# Mutating a nanobody against a BrnT family toxin

The target is a BrnT family toxin from Planctomycetota: MIQQGRPVASFSELIGVPFYFYQWDNENEQHVAEHGITSEEFEEVVSDPVETQQSQSSGRPMAFGYTASGKYLACVYEFLDDVTVYPITAYEVED

The starting nanobody, numbered sequentially along its chain: QVQLQESGGGLVQAGGSLRLSCAASGNSRSLYIAGWYRQAPGKEREFVAAIYGSGRTSYADSVKGRFTISRDNAKNTVYLQMNSLKPEDTAVYYCASGSYNYWGQGTQVTVSS

Here is the predicted structure of the unmutated complex.
């Protein structure tokens, strides 16, 4: 027993992964909080989006969707591997 | 830090039922998106069931109609109710949290004919 908790790198051997793991740290959690968005709201959108796109400027994936409270968010993230998302930023989208 | 503890595994006859539990210590949002995976000897770990923040659920085809995932936010615990168990369900069952990159240690389920 070498470690508490297992690194995500071993997940490449999984079959049929239907949801992502989210790697939050103080920096990215603070980043989304500066926009009034919680980690739970971010995950809610990215796990069940209305639409996904890639950012033209960075190539990062973007997910669009509603939170339970009815906010419509754009969430920007990176894949660290096939099943792990690193949240970058999020913001509310208006008409 | 989030720690996950699976429990509820054991030996059961085919057609029987078991209820697995996964308890998280620490931040309650660690089980906001959570799931169960299983690994039989000589096979890769496979998806079993997931529950999302909205309360939506998803199941592998091999378990649909027999297994039910649920969450108790007050206890920070996710459950897998397994009914109509088959010998093919024999595996180590792992709880996983979508919010952090942690797995539990696993709980053995053995279904005898």
């Amino acid at each position: 027993m070498i470690q508490q908790g297992r690194p995500v790198a071993s997940f490449s051997e999984l079959i049929g992964v239907p949801f992502y793991f989210y790697q939050w740290d103080n920096e990215n959690e603070q980043h989304v909080a500066e926009h009034g968005i919680t980690s739970e709201e971010f995950e809610e959108v990215v796990s069940d989006p209305v639409e996904t796109q890639q950012s033209q400027s960075s190539g990062r994936p973007m997910a669009f969707g509603y939170t339970a409270s009815g906010k419509y968010l754009a969430c920007v993230y990176e894949f660290l591997d096939d099943v792990t998302v690193y949240p970058i930023t999020a913001y509310e989208v208006e008409d | 830090q989030v720690q996950l503890q699976e429990s509820g595994g054991g030996l059961v006859q085919a057609g029987g039922s078991l209820r697995l539990s996964c308890a998280a210590s620490g931040n309650s949002r660690s089980l906001y998106i959570a799931g169960w995976y299983r690994q039989a000897p000589g096979k890769e770990r496979e998806f079993v069931a997931a529950i999302y923040g909205s309360g939506r659920t998803s199941y592998a085809d091999s378990v649909k109609g027999r297994f039910t995932i649920s969450r108790d936010n007050a206890k920070n615990t996710v459950y897998l109710q397994m009914n109509s168990l088959k010998p093919e369900d024999t595996a180590v069952y792992y709880c996983a949290s979508g919010s952090y990159n942690y797995w539990g240690q696993g709980t053995q389920v053995t279904v005898s004919s």

All structures and binding effects here come from a computer model and are not measurements.

## Tyrosine in place of Arg29

In the starting design, our first reference, Arg29 of the binder's CDR1 loop forms a salt bridge with target Glu29. Tyrosine here is predicted to impair binding. The model cannot place the variant confidently, perhaps because a neutral ring cannot replace the charge pairing.

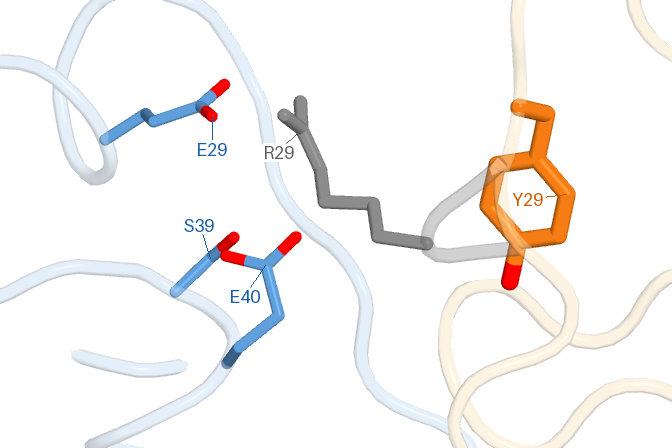
Tyrosine (orange) in place of Arg29 (gray), overlaid on the reference pose, with target Glu29, Ser39 and Glu40 (blue). Here and below, any dashes link polar atoms that lie close in one sampled model; the text counts only contacts that most of the models share.

## Lysine in place of Ala50

The binder's Ala50, in CDR2, rests against target Phe19. With lysine, predicted affinity falls. No reliable pose emerges; a long, charged side chain probably fits poorly where a methyl group met an aromatic ring.

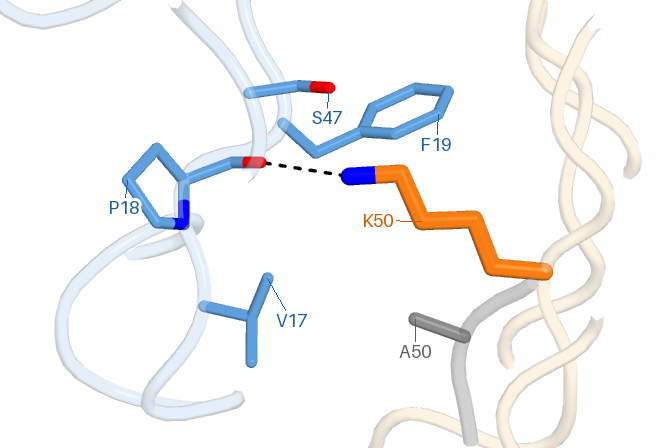
Lysine in place of Ala50, with target Val17, Pro18, Phe19 and Ser47.

## Tryptophan, isoleucine and phenylalanine in place of Tyr32, Ala96 and Tyr102

The binder's Tyr32 (CDR1) lies against target Glu40 and Glu44, while Ala96 and Tyr102 (CDR3) meet target Phe21 and Gly5, respectively. The combination is computed to be unfavorable, and its pose is uncertain. Extra bulk at 32 or 96 could crowd the interface, but neither mutation is isolated.

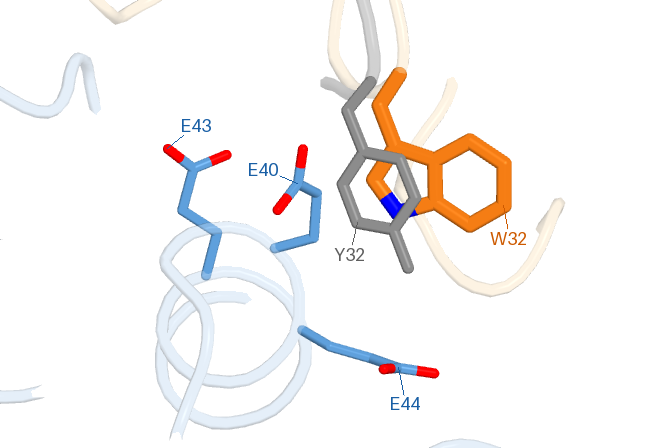
Tryptophan in place of Tyr32, overlaid on the reference pose, with target Glu40, Glu43 and Glu44.

## Valine in place of Ser99

Ser99, in the binder's CDR3, hydrogen-bonds to target Glu43. The valine variant is less likely to bind, by the model. It has no dependable pose, plausibly because valine lacks a hydroxyl to offer the carboxylate.

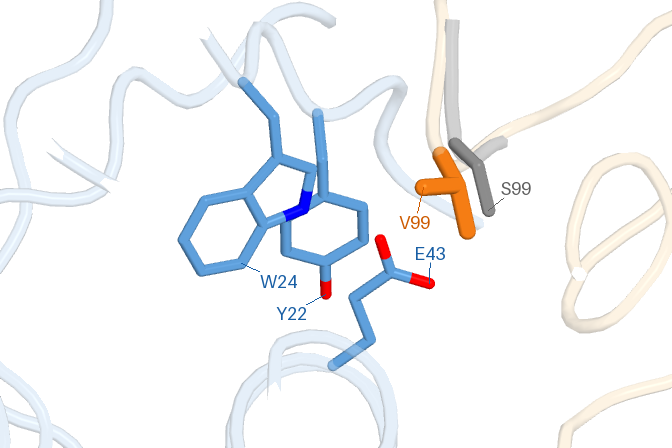
Valine in place of Ser99, overlaid on the reference pose, with target Tyr22, Trp24 and Glu43.

## Serine in place of Tyr100

The binder's Tyr100, also in CDR3, has no lasting contact with the target. Serine is predicted to impair binding, and the model settles on no clear pose. Contacts do not explain this; a large side chain may help shape the loop.

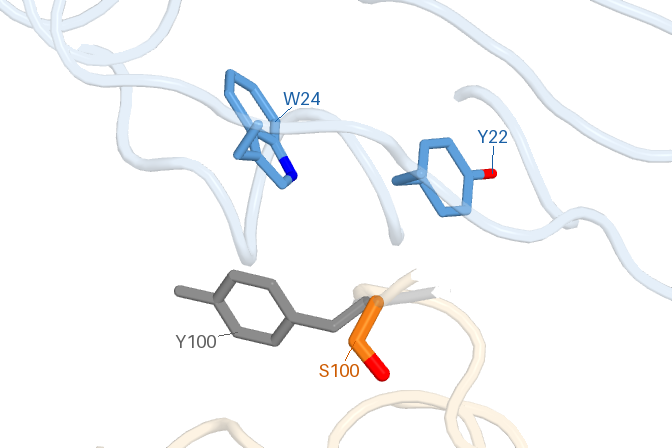
Serine in place of Tyr100, overlaid on the reference pose, with target Tyr22 and Trp24.

## Alanine, aspartate and phenylalanine in place of Ser30, Ser58 and Tyr102

On the binder, Ser30 (CDR1) makes no steady contact, Ser58 (CDR2) grazes target Pro18, and Tyr102 lies against target Gly5. Predicted affinity rises sharply, and this variant becomes the reference.

The new residues do little directly: Ala30 stays free, Asp58 still grazes Pro18, and Phe102 brushes target Gln3 and Gln4. Elsewhere, binder Arg29 gains a salt bridge to target Glu40, and binder Tyr37 and Asn101 now meet target Phe21, though binder Arg56 loses its salt bridge to target Asp48. The interface may be seated better, but no single mutation can be credited.

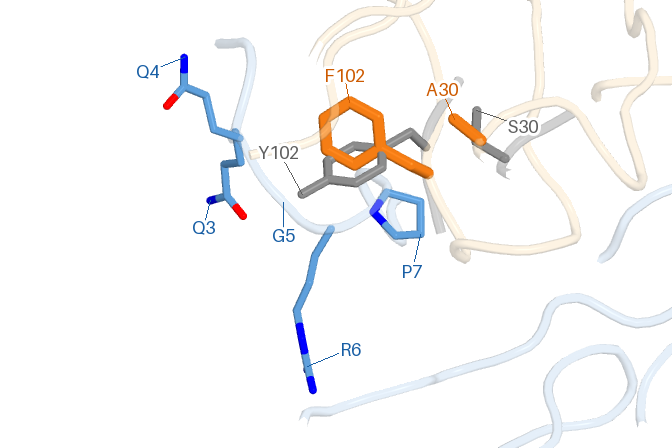
Phenylalanine and alanine in place of Tyr102 and Ser30, with target Gln3 through Pro7.

## Leucine, valine and tyrosine in place of Tyr52, Asn101 and Phe102

The binder's Tyr52 (CDR2) hydrogen-bonds to the backbone of target Pro18 and contacts Phe19 and Ser47. Binder Asn101 (CDR3) meets target Phe21 and hydrogen-bonds to Gln23, while Phe102 only skims the target. This variant is much less likely to bind, by the model. Its pose is unresolved, and removing two hydrogen-bonding side chains is a plausible cause.

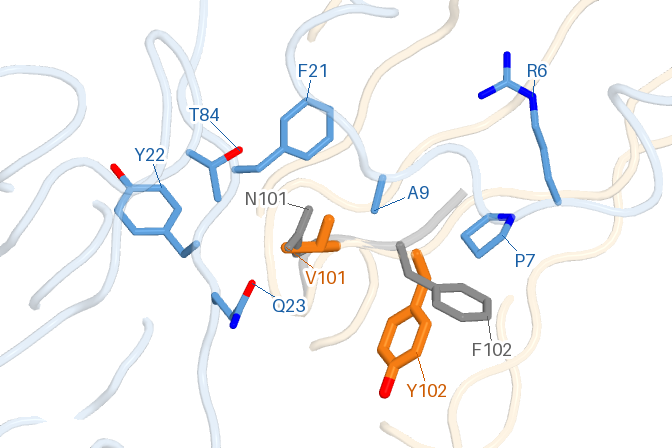
Valine and tyrosine in place of Asn101 and Phe102, with target residues including Pro7, Phe21 and Gln23.

## Serine, arginine and asparagine in place of Arg29, Tyr32 and Asp58

Binder Arg29 pairs with target Glu29 and Glu40, binder Tyr32 lies on target Glu40 and Glu44 and hydrogen-bonds to the latter, and binder Asp58 grazes target Pro18. The set is computed to be strongly unfavorable, leaving no trustworthy pose. Although CDR1 keeps an arginine, its location apparently matters, or the other losses outweigh it.

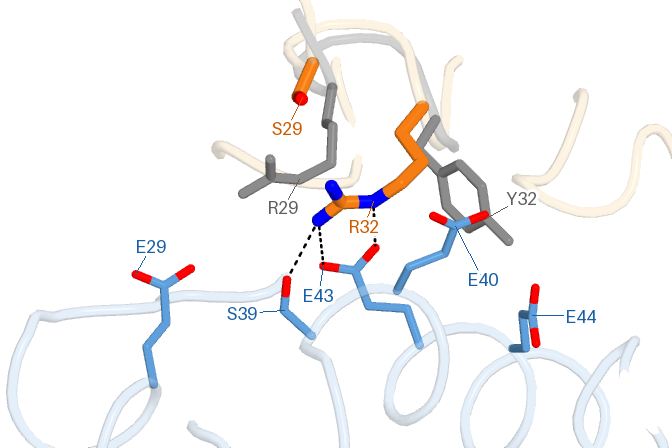
Arginine and serine in place of Tyr32 and Arg29, with target Glu29, Ser39, Glu40, Glu43 and Glu44.

## Aspartate, arginine and phenylalanine in place of Tyr32, Ser99 and Tyr100

The binder's Tyr32 and Ser99 hydrogen-bond to target Glu44 and Glu43, respectively, and its Tyr100 brushes target Tyr22 and Glu29. Predicted affinity falls steeply, and the model cannot position the binder reliably. Aspartate may be repelled by the glutamates, and arginine may be too long for serine's spot; their effects cannot be separated.

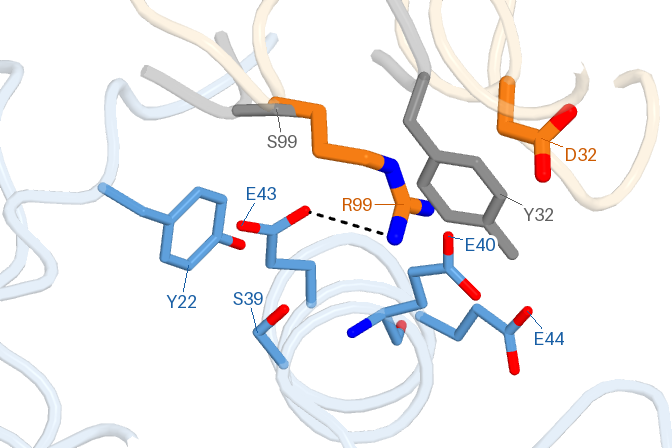
Arginine and aspartate in place of Ser99 and Tyr32, with target residues including Glu40, Glu43 and Glu44.

## Threonine, glycine and arginine in place of Gly35, Tyr52 and Gly98

Binder Gly35 (CDR1) lightly touches target Phe19, Tyr52 engages target Pro18, Phe19 and Ser47, and Gly98 (CDR3) makes a backbone-to-backbone hydrogen bond with target Tyr22. These mutations are predicted to impair binding severely. With no convincing pose, we can only suspect that losing the ring, or adding side chains where glycines sat close, spoils the fit.

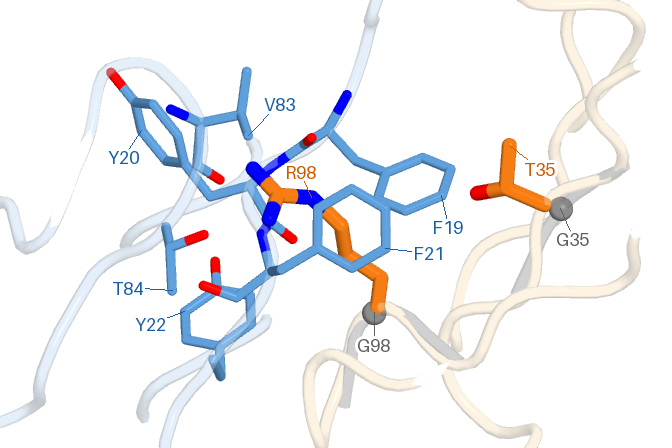
Arginine and threonine in place of Gly98 and Gly35, overlaid on the reference pose, with target residues including Phe19 through Tyr22.

## Isoleucine in place of Phe102

The binder's Phe102 makes glancing contact with target Gln3 and Gln4. Isoleucine is predicted to improve binding, so this variant becomes the reference. Ile102 has no steady target contact, and binder Arg29 loses its salt bridge to target Glu40. The contacts leave the gain unexplained; a branched side chain might suit the loop's conformation.

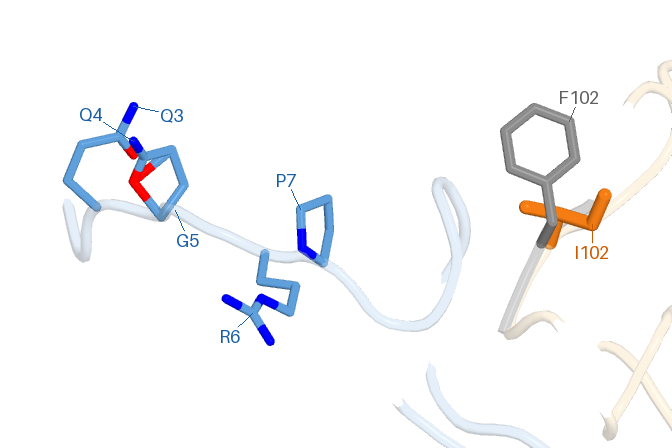
Isoleucine in place of Phe102, with target Gln3 through Pro7.

## Isoleucine in place of Arg29

Binder Arg29 now forms salt bridges with target Glu29 and Glu43 and lies against Glu40. With isoleucine, predicted affinity drops sharply. Ile29 keeps no lasting contact, and binder Tyr52 loses its hydrogen bond to target Pro18. As with tyrosine, the missing positive charge is the likely problem.

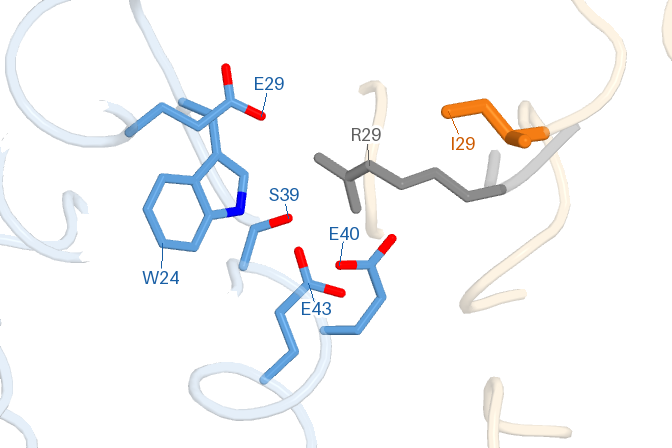
Isoleucine in place of Arg29, with target Trp24, Glu29, Ser39, Glu40 and Glu43.

## Isoleucine in place of Tyr100

In this reference, binder Tyr100 just reaches target Tyr22. The mutation is computed to be favorable and is carried into a new reference. Ile100 touches Tyr22 just as lightly, so contacts offer no explanation. Taken with the earlier serine result, this suggests that the loop benefits from hydrophobic bulk without needing a ring.

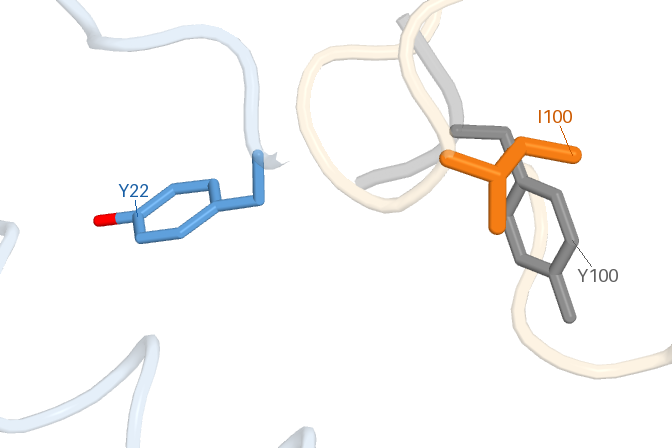
Isoleucine in place of Tyr100, with target Tyr22.

## Histidine, alanine and aspartate in place of Tyr32, Ser97 and Ser99

Binder Tyr32 contacts target Glu40 and Glu44, Ser97 (CDR3) skims target Phe21, and Ser99 hydrogen-bonds to target Glu43. By the model, this variant is far less likely to bind.

His32 preserves tyrosine's contacts, including the hydrogen bond to Glu44, and Ala97 still skims Phe21. Asp99, however, puts a negative charge against Glu43, and binder Tyr37 loses contact with target Val17 and Phe21. Repulsion is the leading suspect, although the aspartate is not tested alone.

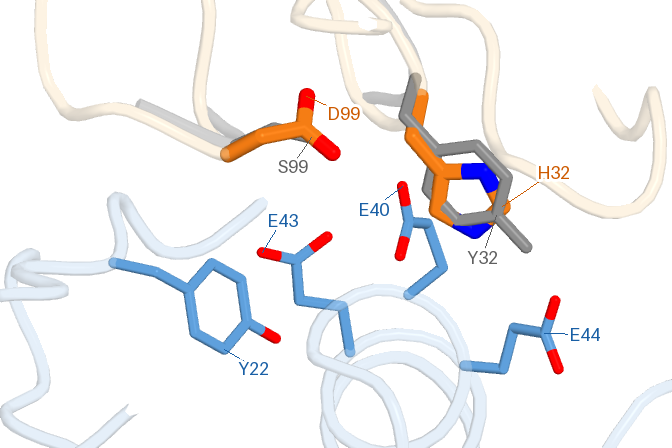
Histidine and aspartate in place of Tyr32 and Ser99, with target Tyr22, Glu40, Glu43 and Glu44.

## Serine in place of Ala34

The binder's Ala34, in CDR1, is at the fringe of target Phe19. Predicted affinity is essentially unchanged, and the reference keeps alanine. Ser34 makes the same faint contact, suggesting that either small residue fits.

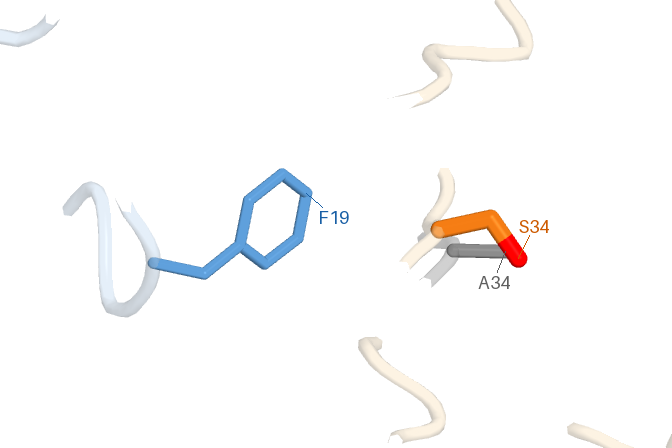
Serine in place of Ala34, with target Phe19.

## Leucine in place of Tyr32

Binder Tyr32 spans target Glu40 and Glu44, hydrogen-bonding to the latter. Leucine is predicted to impair binding. It reaches only Glu40. Binder Arg29 trades its contact with Glu40 for a hydrogen bond to target Ser39, and binder Tyr37 leaves target Phe21. Tyrosine's reach and hydroxyl probably suit this acidic helix better than a purely nonpolar side chain.

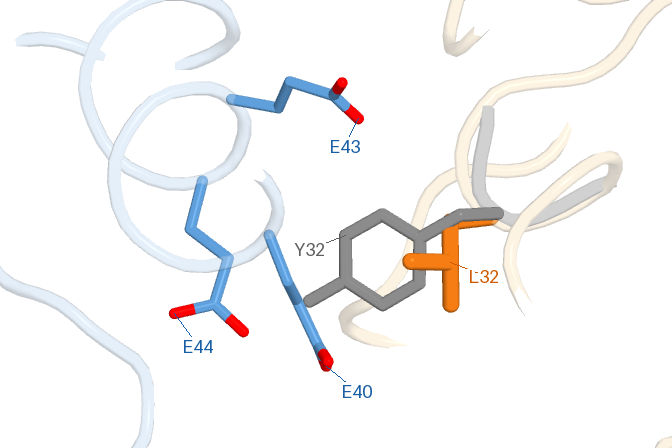
Leucine in place of Tyr32, with target Glu40, Glu43 and Glu44.

## Proline in place of Arg29

Binder Arg29 bridges target Glu29 and Glu43 while resting on Glu40. Proline is computed to be unfavorable. It only brushes Glu40, and the pose shifts: binder Arg56 regains its salt bridge to target Asp48, but the binder's framework residues Tyr37, Glu44 and Arg45 lose their packing against target Val17, Ile15 and Leu14, respectively. Arginine's salt bridges may help hold the whole binder in position.

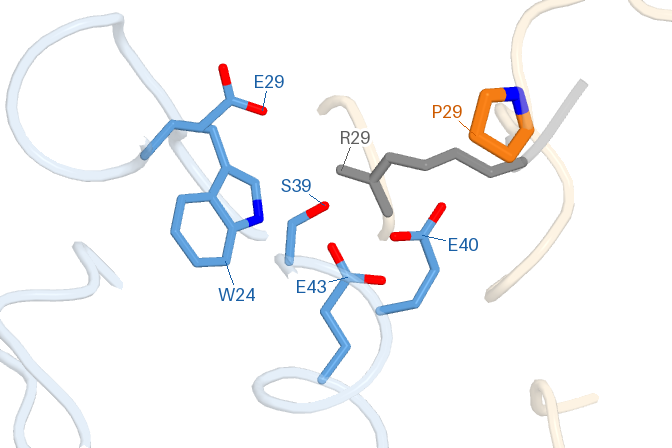
Proline in place of Arg29, with target Trp24, Glu29, Ser39, Glu40 and Glu43.

## The final design

The best design carries alanine in place of Ser30, aspartate in place of Ser58, and isoleucine in place of both Tyr100 and Tyr102. Its predicted affinity is far above that of the start, and its interface is modelled confidently.

Its sequence is: QVQLQESGGGLVQAGGSLRLSCAASGNSRALYIAGWYRQAPGKEREFVAAIYGSGRTDYADSVKGRFTISRDNAKNTVYLQMNSLKPEDTAVYYCASGSINIWGQGTQVTVSS

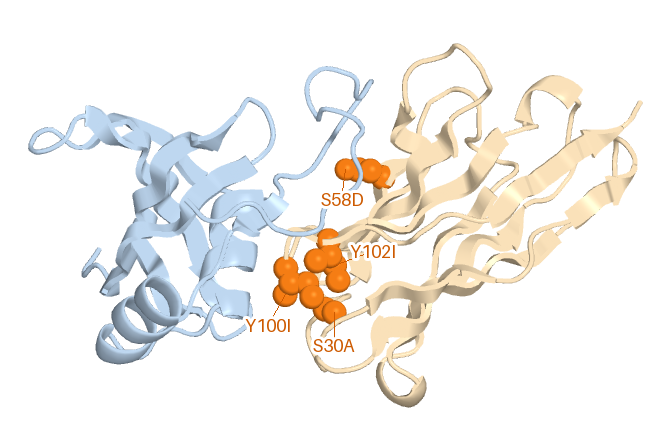
The final complex, with the target pale blue, the binder pale orange and the side chains that differ from the start as orange spheres.

## What this target wants from a binder

At the target's acidic helices, the predictions favor arginine at binder position 29 for Glu29 and Glu43, tyrosine at 32 for Glu40 and Glu44, and a small hydrogen-bond donor at 99 for Glu43.

The target's largely hydrophobic stretch from Leu14 to Phe21 is covered by binder Ile33, Tyr37, Arg45, Phe47, Ala50, Tyr52, Ala96 and Trp103. Hydrogen bonds run from the backbones of binder Arg45 and Phe47 to target Ile15, from binder Tyr52 to target Pro18, and from binder Gly98 and Asn101 to target Tyr22 and Gln23. These positions are either untested or changed only in variants predicted to bind less well, mostly in combinations.

The predicted gains come from the margins: isoleucine at binder positions 100 and 102, and the combination that introduced Ala30 and Asp58. The predictions argue against removing the charge at 29, leucine at 32, lysine at 50, valine at 99 and serine at 100, and, less certainly, against acidic side chains facing the target's glutamates.